Nanobody replacements against a Chloroflexota anti-sigma factor antagonist

A helical phenylalanine marks this site on the anti-sigma factor antagonist from Chloroflexota, lying between a hydrophobic patch and the polar face of another helix. The binder is a 113-residue nanobody. All structures and binding changes here come from computational prediction, and none is measured.

Target sequence, possibly one domain of the protein: MNITSHEQDDVMIVTLDGRVDSEGAIDLDLALQTALLEGHYKLILDMANVRYLNSAGLRTLADVLTQSRDHDGDLKLVSLNPKVERVFQIIGFDKFFNIYSDLDSAISAFS

Starting nanobody: QVQLQESGGGLVQAGGSLRLSCAASGNISLTYFMGWYRQAPGKEREFVAAIDRSGHTGYADSVKGRFTISRDNAKNTVYLQMNSLKPEDTAVYYCASFIPEYWGQGTQVTVSS

Here is the predicted structure of the unmutated complex.
């Protein structure tokens, strides 16, 4: 899985391309935990090109959400595909995470 | 290893209240995200409410304002206070953790009109 990031103002935008399987979940966790350690607590995760998300990936998202909010930030999610969105609805994650259809909406919500 | 045990279900008249409890055994550090789910006869299991380790909560729209989830980490227990109960709240209520995933056996709630 390919992970890139860039900062816009005080918001860090992390872009995922691929599958969050066993190996992808390790890569995702390392990238997001590193961002938190570097003091980036306003996070956007662009998931437009995420085809699959396993339970380990879900754990990482919940952990990072809690940590970012503990520092008055947030983890905002962008462009969930319908299969991932359905999983979120079943477990109730759609009621915890701030989810947007596009990147500009997520950026604006931090303003 | 974590086991979840629900209690507090029963029969109640519409407009009444119940408090469900979910006691978790084992290491509390394994129960990161706790929730309540329910399944009515002939329907799929649906989300009711959840709480994270820091006390942030989320609710299904159908229960918002009537149900309150809370957590007592010292007792390793999650509660669901259900007020203003309606017949459509009749279901088996399950306590669950999803990270990692554990499910209780369920407790029946029956709301009579």
């Amino acid at each position: 899985m390919n992970i890139t990031s860039h900062e816009q103002d005080d918001v860090m935008i992390v872009t995922l391309d691929g599958r969050v399987d066993s190996e992808g979940a390790i890569d995702l966790d390392l990238a997001l935990q590193t961002a938190l350690l570097e003091g980036h607590y306003k996070l956007i995760l662009d998931m437009a090109n995420v085809r699959y998300l396993n339970s380990a990936g879900l754990r990482t998202l919940a952990d990072v959400l809690t940590q970012s909010r503990d520092h008055d930030g947030d983890l905002k999610l962008v462009s969930l595909n319908p299969k991932v969105e359905r999983v979120f609805q079943i477990i109730g994650f759609d009621k915890f995470f701030n989810i947007y259809s596009d990147l500009d909406s997520a950026i604006s919500a931090f303003s | 290893q974590v086991q979840l045990q629900e209690s507090g279900g029963g029969l109640v008249q519409a407009g009444g209240s119940l408090r469900l409890s979910c006691a978790a055994s084992g290491n509390i550090s394994l129960t990161y995200f706790m929730g309540w789910y329910r399944q009515a006869p002939g329907k799929e299991r649906e989300f009711v409410a959840a709480i994270d380790r820091s006390g942030h909560t989320g609710y299904a729209d159908s229960v918002k304002g009537r149900f309150t989830i809370s957590r007592d980490n010292a007792k390793n227990t999650v509660y669901l206070q259900m007020n203003s109960l309606k017949p459509e709240d009749t279901a088996v209520y399950y306590c669950a953790s999803f990270i990692p995933e554990y499910w209780g056996q369920g407790t029946q709630v029956t709301v009579s009109s």

Numbering runs sequentially along each chain, with no antibody scheme. That phenylalanine is target Phe96, and the starting nanobody meets it with Phe33, Asp52 and His56, from its CDR1 and CDR2 binding loops. The nanobody's framework also takes part: Tyr37 hydrogen-bonds to the backbone of target Ile91, Phe47 rests against Gly92 and Lys95, and Glu44 and Asp61 form salt bridges with Arg86 and Lys95, respectively.

Every replacement is made in the nanobody. Each candidate is built on and compared with the parent sequence, meaning the best design so far.

1. Arginine 53 to lysine, in CDR2, leaves predicted affinity essentially unchanged. Arg53 lies against target Thr66, whereas the lysine keeps the positive charge but finds no lasting partner. That contact therefore seems to contribute little. The parent sequence keeps its arginine.

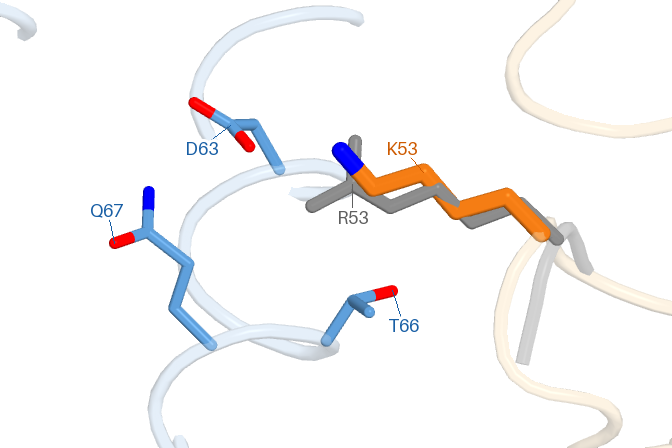
Arginine 53 to lysine near target Asp63, Thr66 and Gln67, with the old side chain gray, the new one orange and target residues blue. Dashes in these pictures mark polar contacts in a single prediction; the text goes by what most predictions agree on, which may be fewer bonds.

2. Glycine 58 to phenylalanine, in CDR2, is computed to be strongly unfavorable. Gly58 only grazes target Lys95 and Phe96, and the candidate cannot be placed reliably on the target. There may be no room for a ring here, or the loop may need glycine's backbone freedom. Gly58 stays.

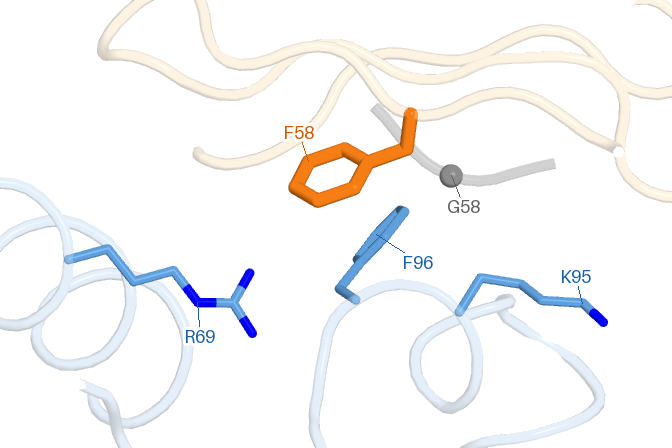
Glycine 58 to phenylalanine, with target Arg69, Lys95 and Phe96.

3. Alanine 50 to glutamate and serine 54 to threonine, both in CDR2, give a much lower predicted affinity. In the parent sequence, Ala50 sits at the edge of target Phe96 and Ser54 hydrogen-bonds to target Asp70. The candidate's binding mode is uncertain. A charge beside the aromatic patch could be costly, though threonine's extra methyl might also interfere. Neither is kept.

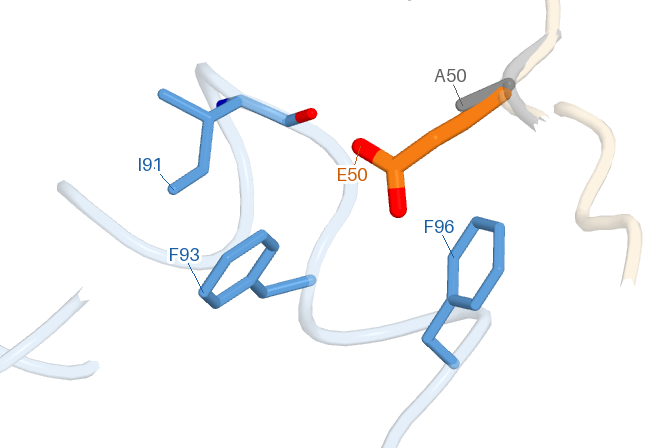
Alanine 50 to glutamate, laid onto the parent sequence's pose, with target Ile91, Phe93 and Phe96.

4. Phenylalanine 33 to valine in CDR1, with serine 54 to tyrosine, is computed to be highly unfavorable. Phe33 normally nestles against target Phe93 and Phe96, and this candidate yields no dependable complex. Valine would fill less of that surface, while tyrosine may be too long to copy serine's bond to target Asp70. The two effects cannot be separated, and both replacements are dropped.

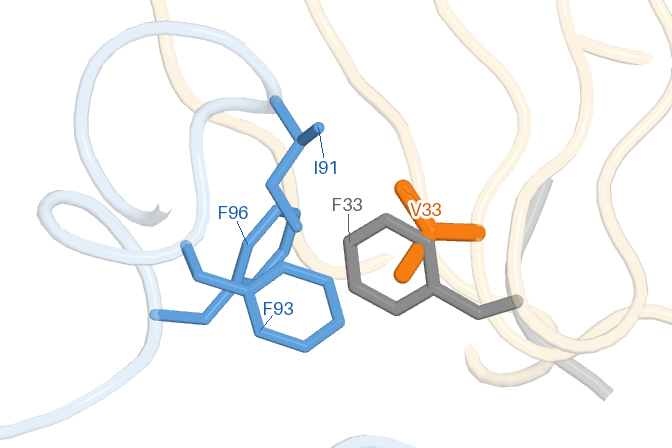
Phenylalanine 33 to valine, with target Ile91, Phe93 and Phe96.

5. With isoleucine 51 to valine and aspartate 52 to tyrosine, both in CDR2, predicted affinity is far lower. Ile51 only brushes target Phe96, but Asp52 both contacts that ring and hydrogen-bonds to target Thr66. No trustworthy arrangement emerges for the candidate. The bulky tyrosine is the likelier cause, although it is not tested alone. The parent sequence stands.

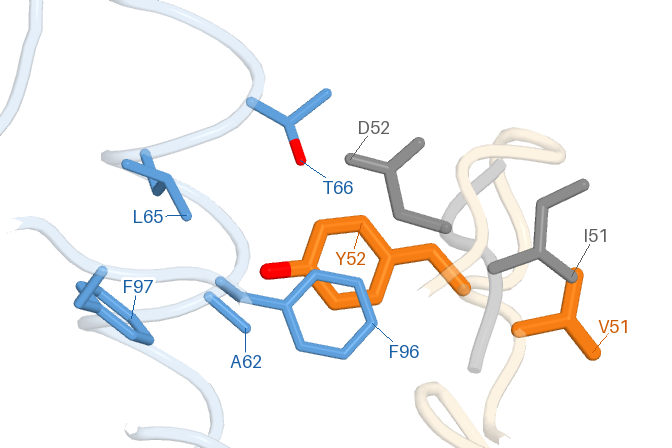
Aspartate 52 to tyrosine and isoleucine 51 to valine, with target residues including Leu65, Thr66 and Phe96.

6. Phenylalanine 98 to tyrosine, in CDR3, is computed to be favorable. Both rings lie against target Ile91, so the hydrophobic contact survives. The added hydroxyl shows no new hydrogen bond, and the contacts leave the gain unexplained. Tyr98 enters the parent sequence.

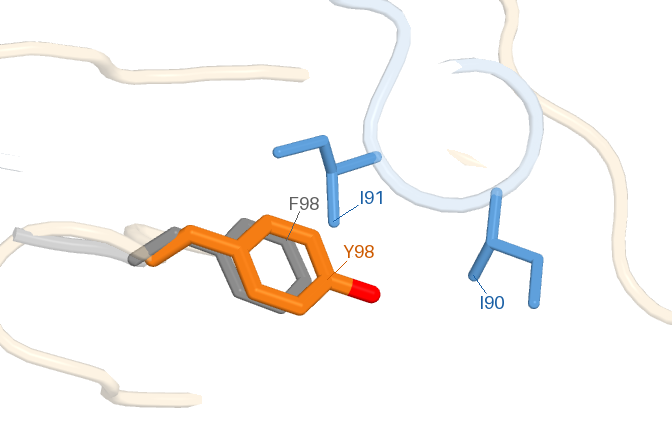
Phenylalanine 98 to tyrosine, with target Ile90 and Ile91.

7. Aspartate 52 to glutamine gives a much lower predicted affinity. Gln52 still bonds to target Thr66 and touches Phe96, but its surroundings change. Nanobody Ser54 loses its bond to Asp70, Arg53 loses a salt bridge to Asp63, and Phe47 leaves Lys95. New contacts from Phe33 to target Ala62 and from Ala50 to Phe96 do not compensate. The longer, neutral side chain may shift how CDR2 sits, and Asp52 is retained.

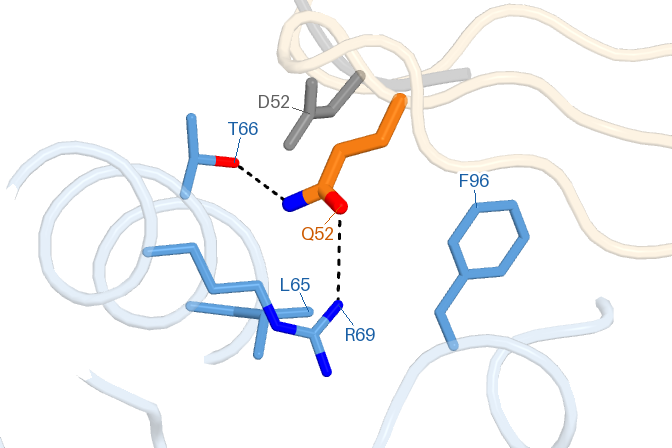
Aspartate 52 to glutamine, with target Leu65, Thr66, Arg69 and Phe96.

8. Isoleucine 99 to valine, in CDR3, is computed to be unfavorable. Ile99 reaches target Leu58, Arg59 and Phe93, while valine, one carbon smaller, misses Phe93. A less complete hydrophobic fit probably accounts for the drop. Ile99 remains.

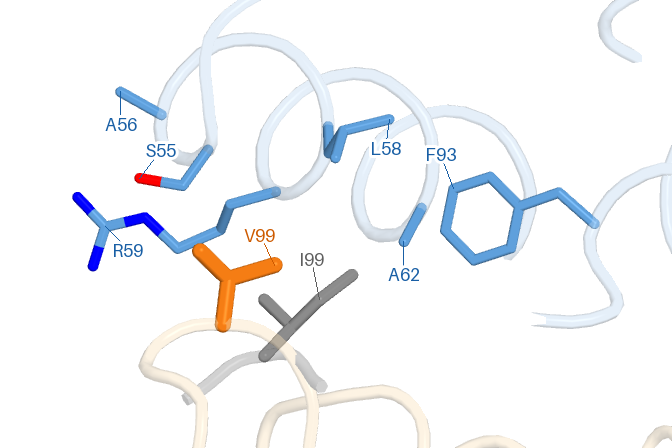
Isoleucine 99 to valine, with target residues including Leu58, Arg59 and Phe93.

9. For tyrosine 32 to asparagine in CDR1, with glutamate 101 to glycine in CDR3, predicted affinity is higher. Tyr32 leans on target Arg59 and Asp63. Asn32 instead hydrogen-bonds to Asp63, Thr66 and the backbone of Ala62, and nanobody Arg53 gains contact with Thr66. An amide, able to donate and accept hydrogen bonds, suits this polar helix face. Position 101 has no stable target contact in either form, but an indirect contribution remains possible. Both replacements are carried forward.

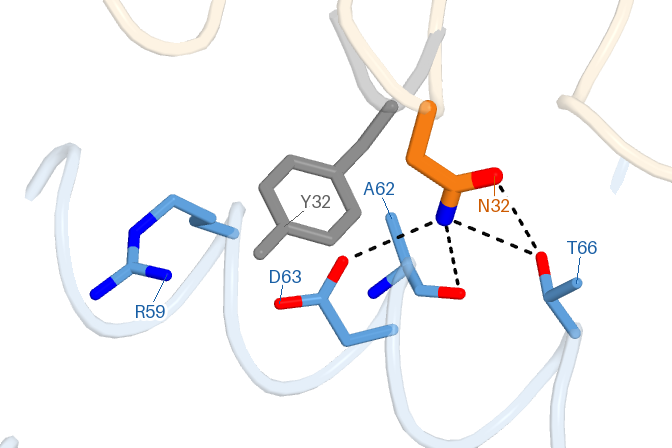
Tyrosine 32 to asparagine, with target Arg59, Ala62, Asp63 and Thr66.

10. Isoleucine 99 to leucine lowers predicted affinity. In the current parent sequence, Ile99 contacts target Leu58 and Arg59, and leucine keeps only Arg59. The two side chains are the same size but branch differently. Together with the valine result, this suggests that both shape and reach matter, and isoleucine stays.

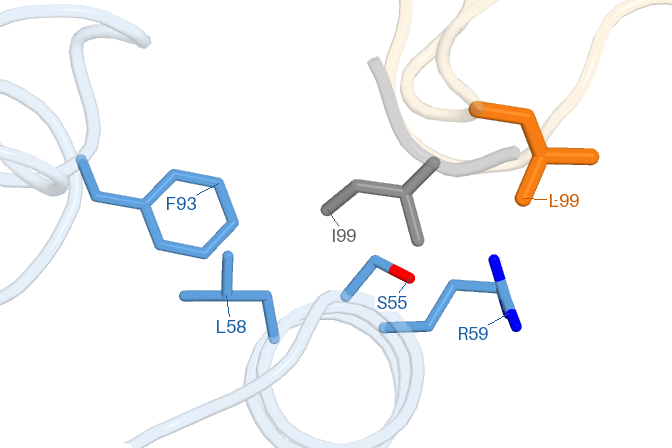
Isoleucine 99 to leucine, with target Ser55, Leu58, Arg59 and Phe93.

11. Phenylalanine 33 to tryptophan is computed to be about neutral. The indole meets target Phe93 and Phe96 just as the phenyl ring does. The patch apparently accepts a larger aromatic without rewarding it, and Phe33 is kept.

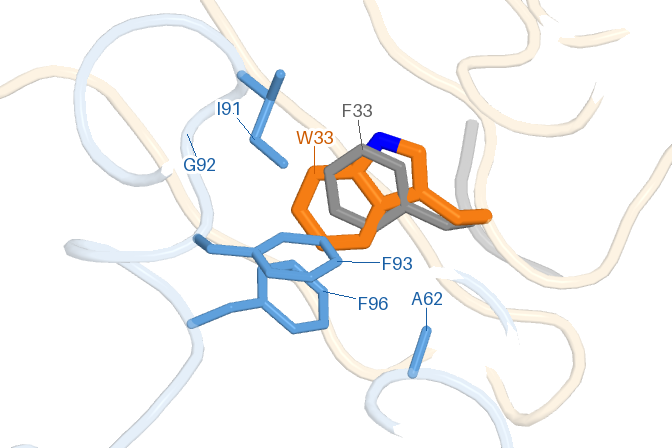
Phenylalanine 33 to tryptophan, with target residues including Ile91, Phe93 and Phe96.

12. Isoleucine 51 to methionine, with serine 54 to glutamate, is computed to be strongly unfavorable. Ile51 has only its marginal contact with target Phe96 to lose, whereas glutamate would put a negative charge where Ser54 bonds to target Asp70. Repulsion is plausible, but the modelled complex is too uncertain to show it, and methionine may share the blame. Both are discarded.

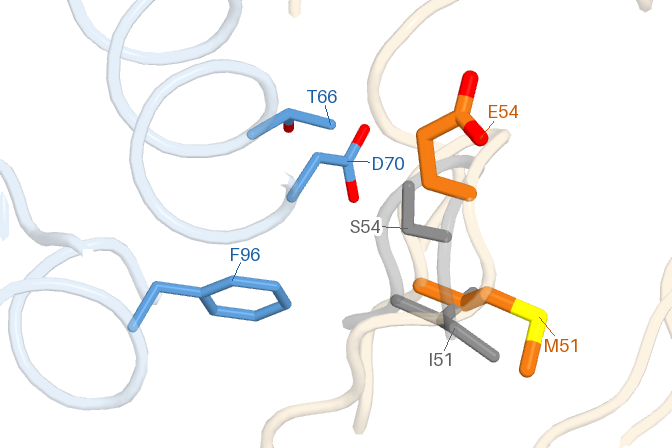
Serine 54 to glutamate and isoleucine 51 to methionine, with target Thr66, Asp70 and Phe96.

13. Tyrosine 59 to histidine, in CDR2, leaves predicted affinity about level. Either residue just skims target Lys95, consistent with a position on the fringe of the interface. The parent sequence is unchanged.

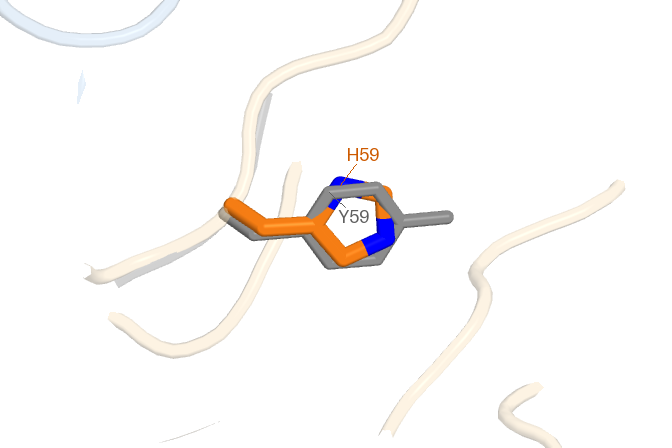
Tyrosine 59 to histidine, with no target residue close enough to be drawn.

14. After asparagine 32 to glycine, predicted affinity is far lower. The hydrogen bonds to target Ala62, Asp63 and Thr66 disappear, and glycine makes no persistent contact in their place. This single replacement supports a real role for the Asn32 side chain in the model, though glycine may also loosen CDR1. Asparagine stays.

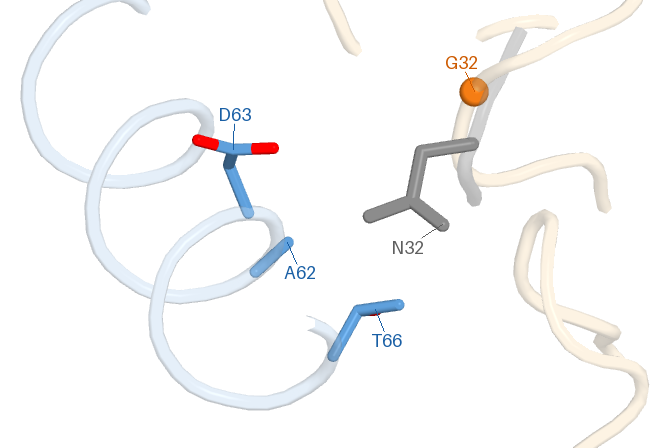
Asparagine 32 to glycine, with target Ala62, Asp63 and Thr66.

15. Arginine 53 to alanine, with tyrosine 98 to lysine, is computed to be highly unfavorable. Ala53 gives up the contact with target Thr66. Lys98 still lies along target Ile91, but offers a flexible, charged chain instead of a ring. Lysine at 53 lost the Thr66 contact at no evident cost, which points toward position 98, although alanine also removes a positive charge near target Asp63. Neither is adopted.

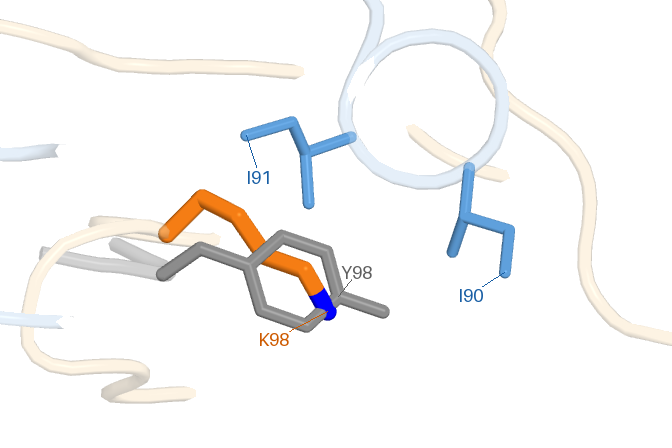
Tyrosine 98 to lysine, with target Ile90 and Ile91.

16. Asparagine 32 to leucine and phenylalanine 33 to leucine together give a much lower predicted affinity. Leu32 touches target Asp63 but cannot make the amide's hydrogen bonds. Leu33 still meets target Phe93 and Phe96, and nanobody Tyr98 gains contact with Phe93. The lost bonds fit the glycine result, but losing the ring at 33 may matter too. The parent sequence keeps both residues.

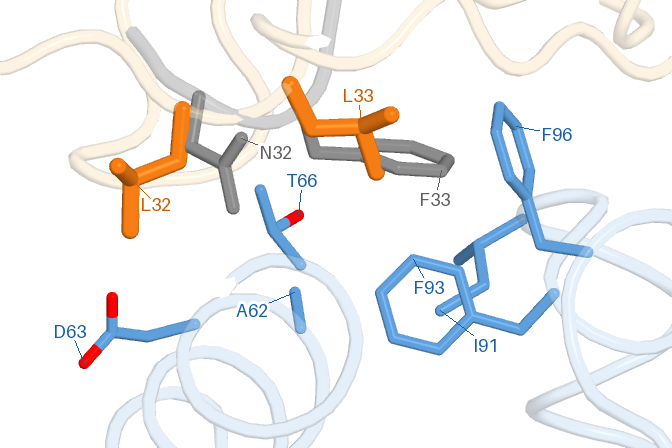
Asparagine 32 to leucine and phenylalanine 33 to leucine, with target residues including Asp63, Thr66, Phe93 and Phe96.

17. Proline 100 to leucine, in CDR3, is computed to be favorable. Pro100 has no consistent target contact, whereas Leu100 settles against target Arg59, whose long side chain offers some nonpolar surface. Nanobody Tyr98 now also reaches target Ile90, while Asn32 loses its bond to Asp63. The added contacts, perhaps helped by a freer backbone, seem to outweigh that loss. Leu100 is kept.

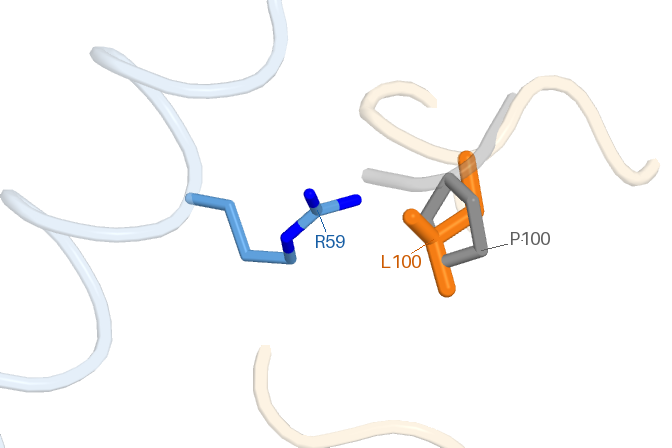
Proline 100 to leucine, with target Arg59.

The best design overall is candidate 17, which carries tyrosine 32 to asparagine, phenylalanine 98 to tyrosine, proline 100 to leucine and glutamate 101 to glycine. Its predicted affinity is far higher than that of the starting nanobody, and its interface is modelled with confidence.

Final nanobody: QVQLQESGGGLVQAGGSLRLSCAASGNISLTNFMGWYRQAPGKEREFVAAIDRSGHTGYADSVKGRFTISRDNAKNTVYLQMNSLKPEDTAVYYCASYILGYWGQGTQVTVSS

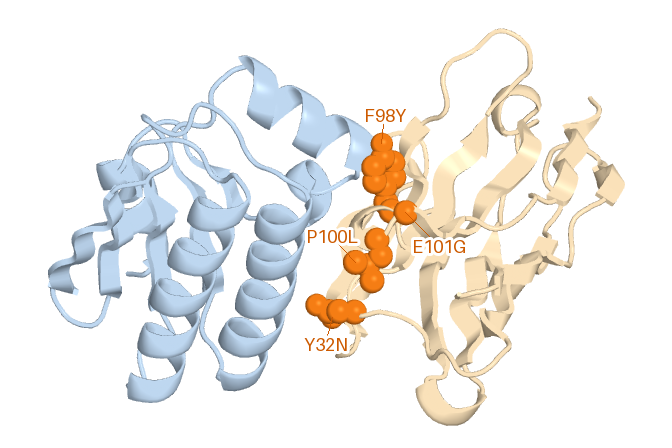
The whole final complex, with the target pale blue, the nanobody pale orange and the side chains that differ from the start as orange spheres.

On the hydrophobic part of this target, the predictions favor well-fitted nonpolar side chains. Nanobody position 33 does well with phenylalanine or tryptophan against target Phe93 and Phe96. Position 98 prefers tyrosine beside Ile90 and Ile91, position 99 prefers isoleucine against Leu58, Arg59 and Phe93, and leucine at 100 adds contact with Arg59. Framework Tyr37, Phe47 and Asp61 hold target Ile91, Gly92 and Lys95, though they are never varied.

On the polar helix, the predictions favor short hydrogen-bonding side chains: nanobody Asn32 for the target's Ala62 backbone and Thr66, Asp52 for Thr66, and probably Ser54 for Asp70. Position 53 accepts arginine or lysine, and position 59 accepts tyrosine or histidine.

They argue against a bulky ring at 58, a longer side chain at 52, removal of the amide at 32, and valine or leucine at 99. Replacing Ser54, shrinking Phe33 and placing a charge at 50 or 98 also look best avoided, although that evidence comes only from paired replacements.